# Substitutions in a nanobody designed against a peptidase M23 domain

The target is a peptidase M23 domain-containing protein from uncultured Candidatus Thioglobus sp.

Target sequence, possibly one domain of the protein: MSGKIVKNFSKNHLGLTFKTQSGQSVRAIRDGKVVYSGDKMKSHGKMIIIKHPLGFYSSYTQNQILKVTDGDEVSKGQIIAVTGKTPFYFEMKKFSSPINPLKYLK

Starting nanobody, numbered sequentially along the chain: QVQLQESGGGLVQPGGSLRLSCAASGFTVRTATMGWFRQAPGKEREFVAASASLIKETNYADSVKGRFTISTDNAKNTVYLQMNSLNSGDTAVYYCAANRYLWTLRADAKDYDYWGQGTQVTVSS

This is the structural model for those sequences.
Amino acid sequence: MSGKIVKNFSKNHLGLTFKTQSGQSVRAIRDGKVVYSGDKMKSHGKMIIIKHPLGFYSSYTQNQILKVTDGDEVSKGQIIAVTGKTPFYFEMKKFSSPINPLKYLK
Amino acid sequence: QVQLQESGGGLVQPGGSLRLSCAASGFTVRTATMGWFRQAPGKEREFVAASASLIKETNYADSVKGRFTISTDNAKNTVYLQMNSLNSGDTAVYYCAANRYLWTLRADAKDYDYWGQGTQVTVSS
């Protein structure tokens, strides 16, 4: 993940909002399997959800271009999307609970 | 405008089965977190089941695991609750609930923004 975080994880903001330029690469944070790639969740725009080991999920939202599809295996650091004009929004979940992504982005 | 319309409730004997339906309009079930809750007279509304279709996950209250199944029909924009092996403790008004902005499972009623009117399920001895 590159770019400046402009809004941090909190009770009223269950992810991280980034200050991004259009056209930046979005990379998978860990190895995983794409469980969703699409734009049917309008609040999140063009969105990817990746399932990781040990009950983790990561969500990459507000993208301009999606480069992966449902069922794809991805590696940590693999380019999976390209940012657009809307600030990039990143969420993580462990089991059923949203979690602060900062611990997992280092 | 969002609407949820339950149907399929009724009177059933112990050990019987019943399928509840929840027809949704104004949003797409496939991208929402959907839930079933129930409320017996004099009791608080309790969680029964939830579905997060985007990530293909479901969750159930312990009291209904193995007996109840939540499922969706995306073509009909409808959520179902299949209830098997019913007993008197299952008698309640059953409510369908939705949050169209979440992709994760939720068991707390406060996390759901839209609710149906409810359908009565009565298990008679």

All structures and effects described here are computed predictions, not measurements of binding.

## Step 1: Y101K and R106D

Both substitutions lie in the nanobody's CDR3, where Y101 packs against target S43 and R106 grazes target P98. Predicted binding is essentially unchanged, and the starting design remains the current lead. K101 only brushes target M41 and H44, and D106 brushes target S96. Both positions seem peripheral enough in this pose to tolerate a change of charge.

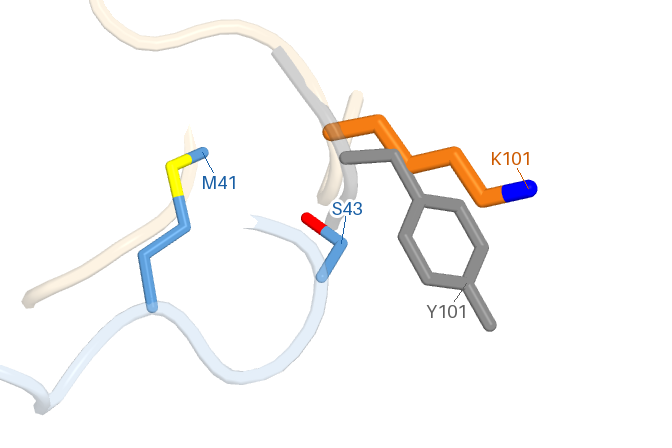
Y101K near target M41 and S43, with the old side chain gray, the new one orange and target residues blue, as in all close-ups. Dashes in these pictures mark polar contacts in a single prediction; a bond that most other predictions lack is treated as absent in the text.

## Step 2: L54R and L102I

In CDR2, L54 packs against target Y36, M41 and I49, while L102 in CDR3 has only marginal contact with target M41. Predicted binding is much weaker, and the pair is discarded. The variant has no reliable placement on the target. A charged arginine probably suits this hydrophobic patch poorly, although L102I may contribute.

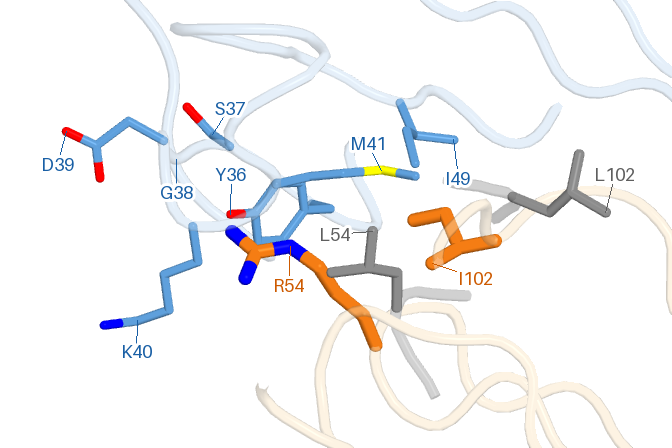
L54R and L102I overlaid on the earlier pose, near target Y36, K40, M41 and I49.

## Step 3: R30E

R30 in CDR1 lies just within reach of target K40. Replacing it with glutamate is expected to enhance affinity, and the variant becomes the current lead. E30 packs against that lysine and forms a salt bridge with it. The likely benefit is that opposite charges now meet where two positive groups were neighbors.

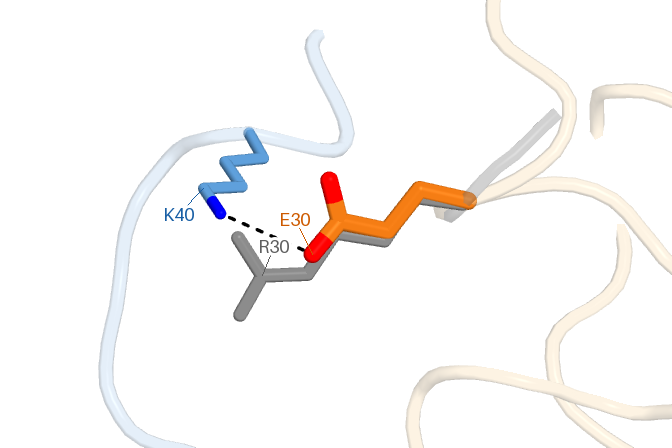
R30E beside target K40.

## Step 4: W103F and R106W

W103 is the most extensively engaged CDR3 residue, packing against target M41, M47, I49, Y57, S59 and K93 and hydrogen bonding to target E91. R106 in the current lead sits near the like charge of target K93.

Predicted affinity is lower with these substitutions, so neither is kept. F103 retains only target I49, and W106 rests on target S96. Nanobody L54 also loses target M41, and nanobody T104 loses target K93. The smaller ring appears to fill the site less well in this pose, but its effect cannot be separated from that of R106W.

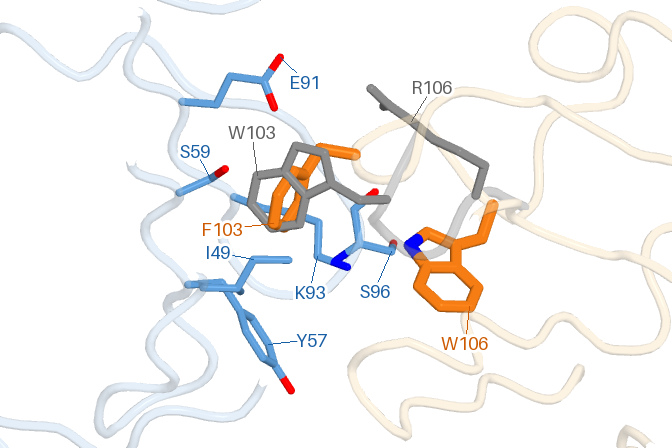
W103F and R106W, with the old binder overlaid on the new pose, near target I49, Y57, S59, E91, K93 and S96.

## Step 5: E30I and L54F

E30 makes the salt bridge to target K40, and L54 in the current lead lies against target Y36 and M41. The pair is predicted to be very harmful and is dropped. No dependable pose emerges. Isoleucine cannot pair with the lysine's charge, and phenylalanine may be too bulky at position 54. Either could account for the result.

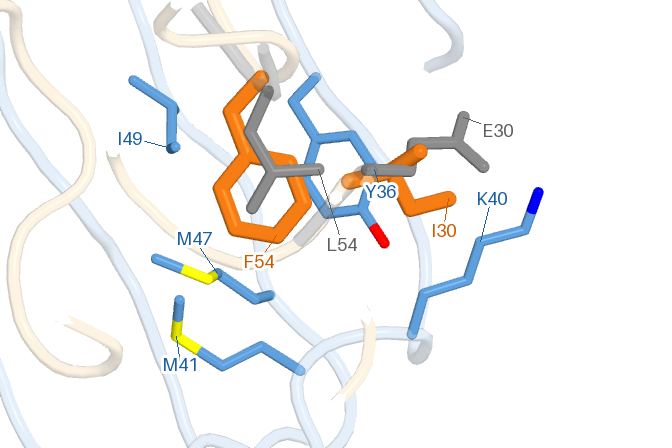
E30I and L54F with target Y36, K40, M41, M47 and I49.

## Step 6: L54M and I55F

These substitutions alter adjacent CDR2 residues: L54, against target Y36 and M41, and I55, against target V35, I49 and Y57. Predicted binding is sharply reduced, and the current lead stands. The complex cannot be modelled with confidence. Both new residues are hydrophobic, which suggests that side-chain shape matters here as well.

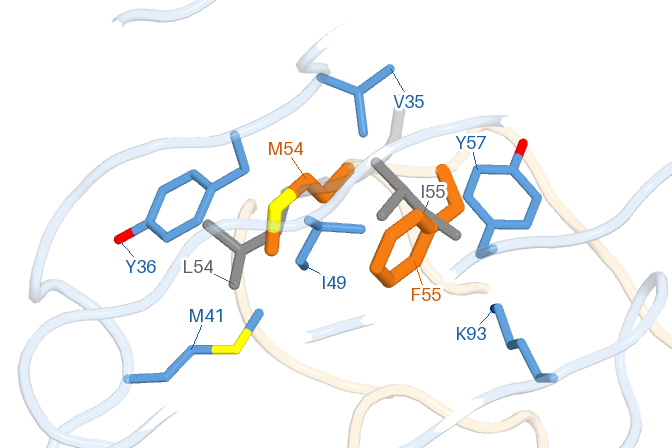
L54M and I55F with target V35, Y36, M41, I49, Y57 and K93.

## Step 7: K56Y and Y101S

K56 in CDR2 skims target V35, and Y101 packs against target S43. Together the substitutions are expected to reduce affinity, and they are not retained. Y56 still only skims target V35, while S101 makes no lasting contact. Nanobody L54 and W103 both lose their packing on target M41. A very short side chain at 101 may leave this region less supported, though K56Y could also be responsible.

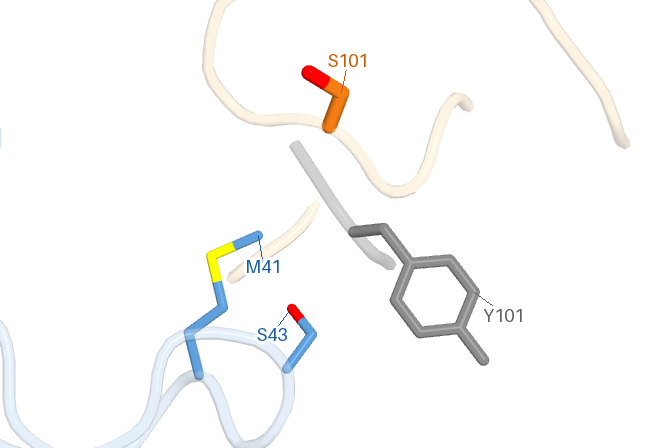
Y101S near target M41 and S43.

## Step 8: I55F

Here I55, which packs against target V35, I49 and Y57, is replaced alone. Predicted affinity is far lower, so isoleucine stays. Again the nanobody finds no convincing pose. The aromatic ring probably does not fit the space that a compact, branched side chain occupies. This substitution would be enough to explain step 6, leaving the effect of L54M unknown.

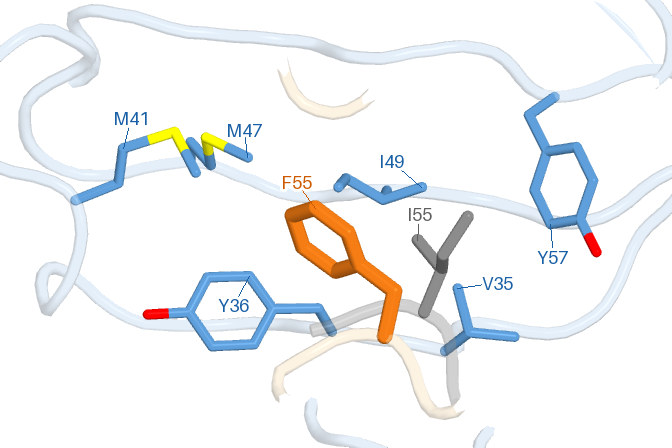
I55F with target V35, Y36, M41, M47, I49 and Y57.

## Step 9: I55L and W103Y

I55 contacts target V35, I49 and Y57, and W103 spans the site from target M41 to K93, hydrogen bonding to target E91. Predicted binding is weaker, and the variant is set aside.

L55 preserves all of isoleucine's partners, whereas Y103 keeps only target K93. Nanobody L54 loses target M41, and T104 loses target K93. New interactions do not compensate: nanobody K56 forms a salt bridge with target D70, and R106 packs on target S96. The contacts point toward W103Y as the larger cost, although it is not tested alone.

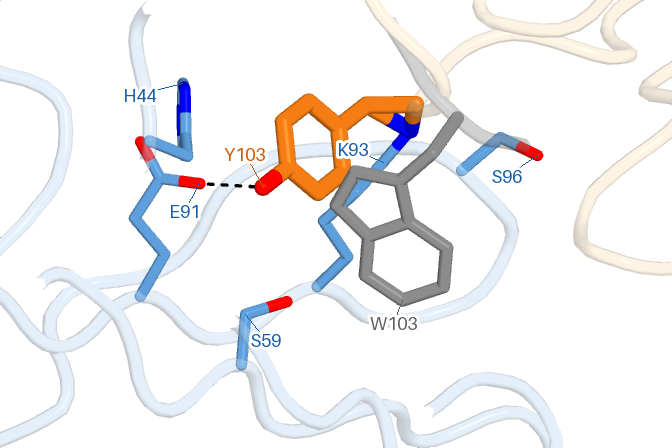
W103Y, with the old binder overlaid on the new pose, near target H44, S59, E91, K93 and S96.

## Step 10: T31I and L54P

T31 in CDR1 packs against target K40 and M41, near the contacts of L54 with target Y36 and M41. These substitutions are expected to reduce affinity greatly and are not carried forward. The variant's placement is uncertain. Proline may distort CDR2 while removing leucine's packing, and the larger isoleucine may crowd the neighboring contact.

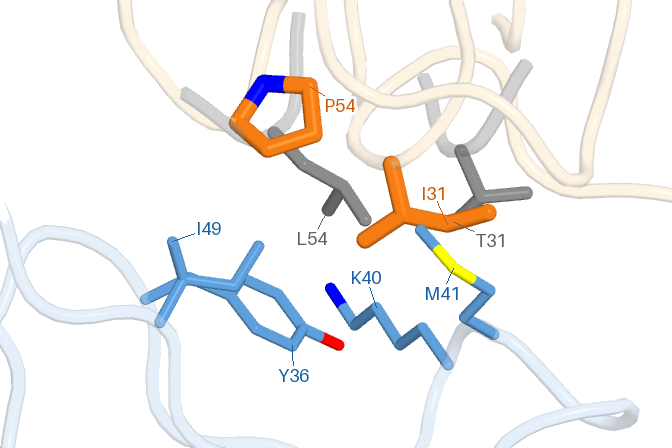
T31I and L54P with target Y36, K40, M41 and I49.

## Step 11: L105M

L105 in CDR3 makes only glancing contact with target S96. Methionine is predicted to be harmless but offers no clear gain, so the current lead keeps leucine. M105 has a backbone hydrogen bond to target S96. Such a bond needs no particular side chain, which may explain why this conservative exchange matters little.

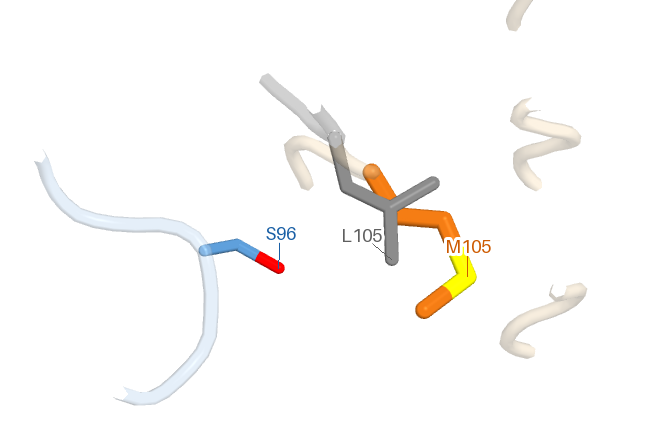
L105M beside target S96.

## Step 12: Y101F

This substitution removes the hydroxyl from Y101, which rests against target S43. Predicted binding is about the same, and tyrosine is retained. F101 gives up target S43 and only grazes target M41. Neither the hydroxyl nor the original contact seems to contribute much.

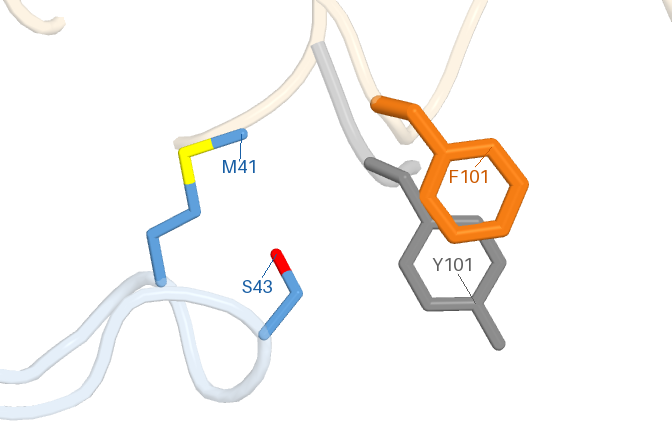
Y101F near target M41 and S43.

## Step 13: Y101L

Leucine now replaces the Y101 ring that packs on target S43. Predicted affinity shows no appreciable change, and the current lead is unaltered. L101 lightly touches target M41 and H44, while nanobody L54 loses its packing on target M41. Together with steps 1 and 12, this suggests that position 101 accepts varied medium or large side chains in this pose.

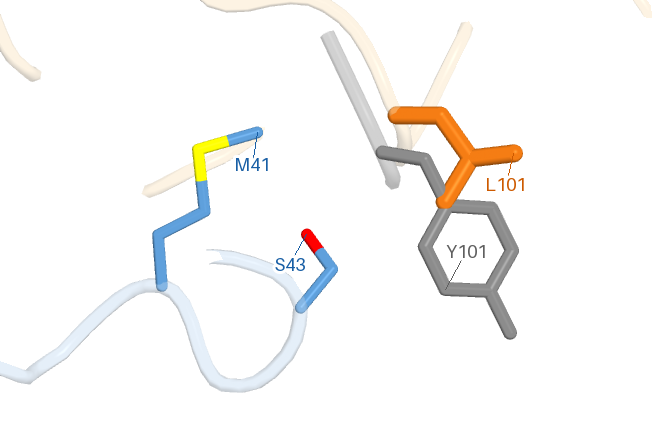
Y101L near target M41 and S43.

## Step 14: E57D and W103F

In the current lead, CDR2 residue E57 forms a salt bridge with target K51 and a hydrogen bond with target Y57. W103 packs against target M41, M47, I49, Y57, S59 and K93 and hydrogen bonds to target E91. Predicted binding is much stronger, and this variant becomes the current lead.

The nanobody shifts on the target. D57 packs against target Y57 and forms a salt bridge with target K93. F103 lies against target I49, Y57, S58, S59, E91, M92 and K93. Elsewhere in CDR3, Y101 gains target L14, L102 gains target M41, and T104 moves from target K93 to P98. Nanobody L54 loses target M41.

W103F was also part of step 4, where the phenyl ring made little contact. The shorter acid and smaller ring may together allow a closer fit, but neither is tested alone, so the gain belongs to the pair.

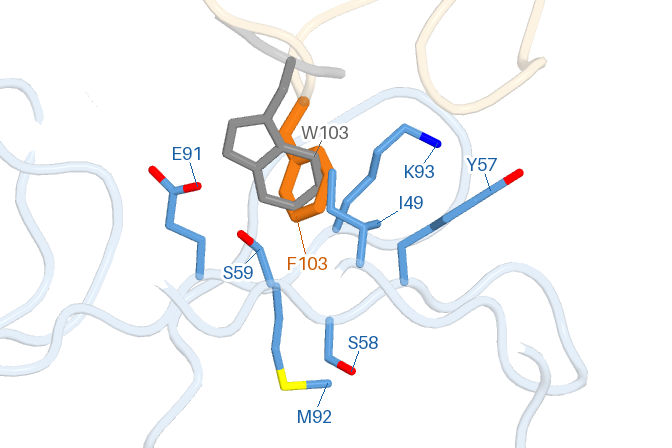
W103F, with the old binder overlaid on the new pose, among target I49, Y57, S58, S59, E91, M92 and K93.

## Step 15: R100K and T104V

Within CDR3, R100 has marginal contact with target M41, and T104 packs against target P98. The pair is predicted to be helpful and is adopted into the current lead. K100 and V104 keep the same partners, so the contacts do not explain the gain. Exchanging threonine's hydroxyl for a methyl may suit the nonpolar proline ring, but R100K could contribute too.

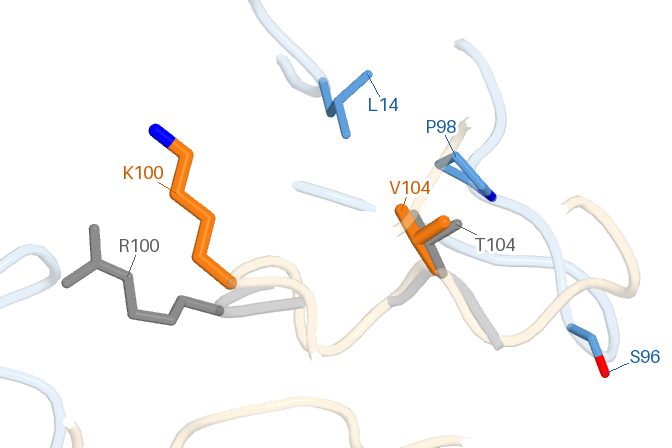
R100K and T104V, with target L14, S96 and P98.

## Step 16: L105D and R106W

In the shifted pose, L105 packs against target K93 and S96, and R106 packs against target S96. Both make backbone-to-backbone hydrogen bonds with that serine. Predicted affinity is much lower, and the substitutions are rejected.

W106 keeps arginine's interactions, but D105 loses its packing and hydrogen bond, only brushing target S96, S97 and P98. Other contacts also disappear: nanobody T31 with target M41, Y101 with target L14, and V104 with target P98. A short, charged residue at 105 probably unseats the loop, although R106W may share the cost.

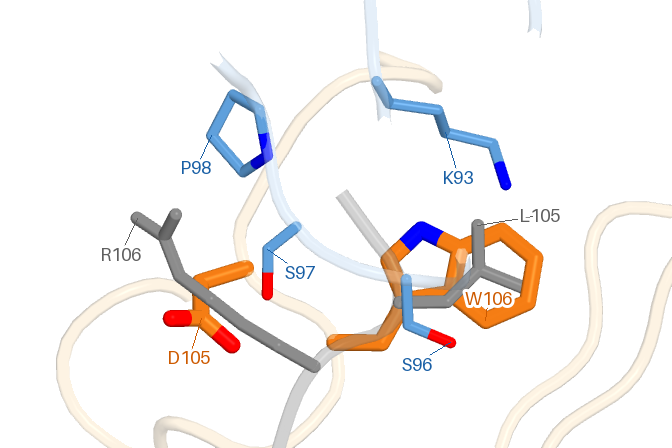
L105D and R106W, with the old binder overlaid on the new pose, near target K93, S96, S97 and P98.

## Step 17: R106W and A107R

R106 packs on target S96 and hydrogen bonds to its backbone, while A107 has no consistent target contact. Predicted binding is greatly reduced, leaving the current lead in place. No trustworthy pose is obtained. Two adjacent bulky residues may disturb CDR3, or the new arginine may be repelled by nearby target lysines. Every variant containing R106W fares worse in the predictions, but each carries a second substitution.

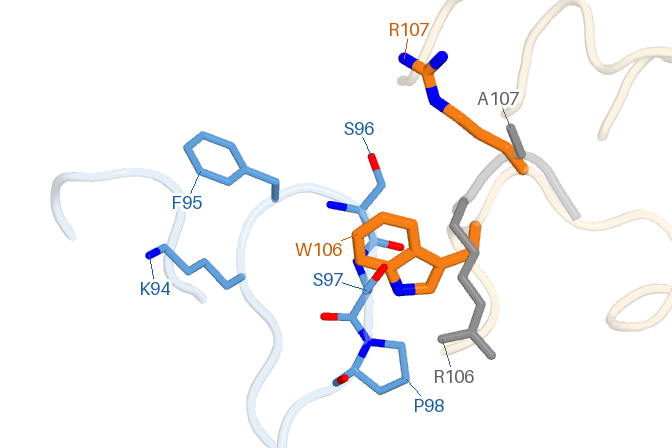
R106W and A107R overlaid on the earlier pose, near target K94, F95, S96, S97 and P98.

## The resulting design

The best design is that of step 15, carrying R30E, E57D, R100K, W103F and T104V. Its predicted binding is much stronger than that of the starting nanobody, and its interface is modelled with confidence.

Final sequence: QVQLQESGGGLVQPGGSLRLSCAASGFTVETATMGWFRQAPGKEREFVAASASLIKDTNYADSVKGRFTISTDNAKNTVYLQMNSLNSGDTAVYYCAANKYLFVLRADAKDYDYWGQGTQVTVSS

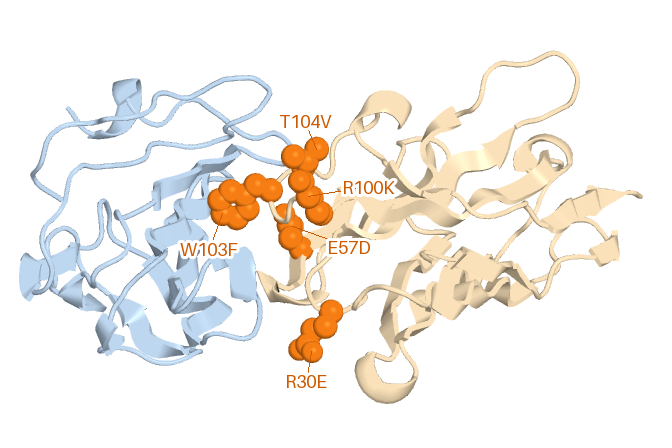
The final complex, with the target pale blue, the nanobody pale orange and side chains that differ from the start as orange spheres.

## What the predictions favor for this target

The predictions favor a closely fitted hydrophobic center. Nanobody F103, in combination with D57, lies across the target strands bearing I49, Y57 to S59 and E91 to K93. Beside it, aliphatic residues suit CDR2, with L54 on target Y36 and I55 on target I49 and Y57. Nanobody T31 and L102 cover target M41.

Acidic side chains are favored opposite target lysines: E30 pairs with target K40, and D57 with target K93. At the target's S96–P98 loop, the preferred arrangement has nonpolar V104 and L105 providing packing, the backbones of L105 and R106 bonding to target S96, and nanobody N59 adding another hydrogen bond to that serine. Position 101 appears comparatively permissive, though it is varied only before the pose shifts.

The clearest things to avoid are phenylalanine at nanobody position 55 and a positive residue facing target K40. On the weaker evidence of paired substitutions, the predictions also disfavor replacing L54, tyrosine at 103, aspartate at 105, and added bulk at 106 and 107.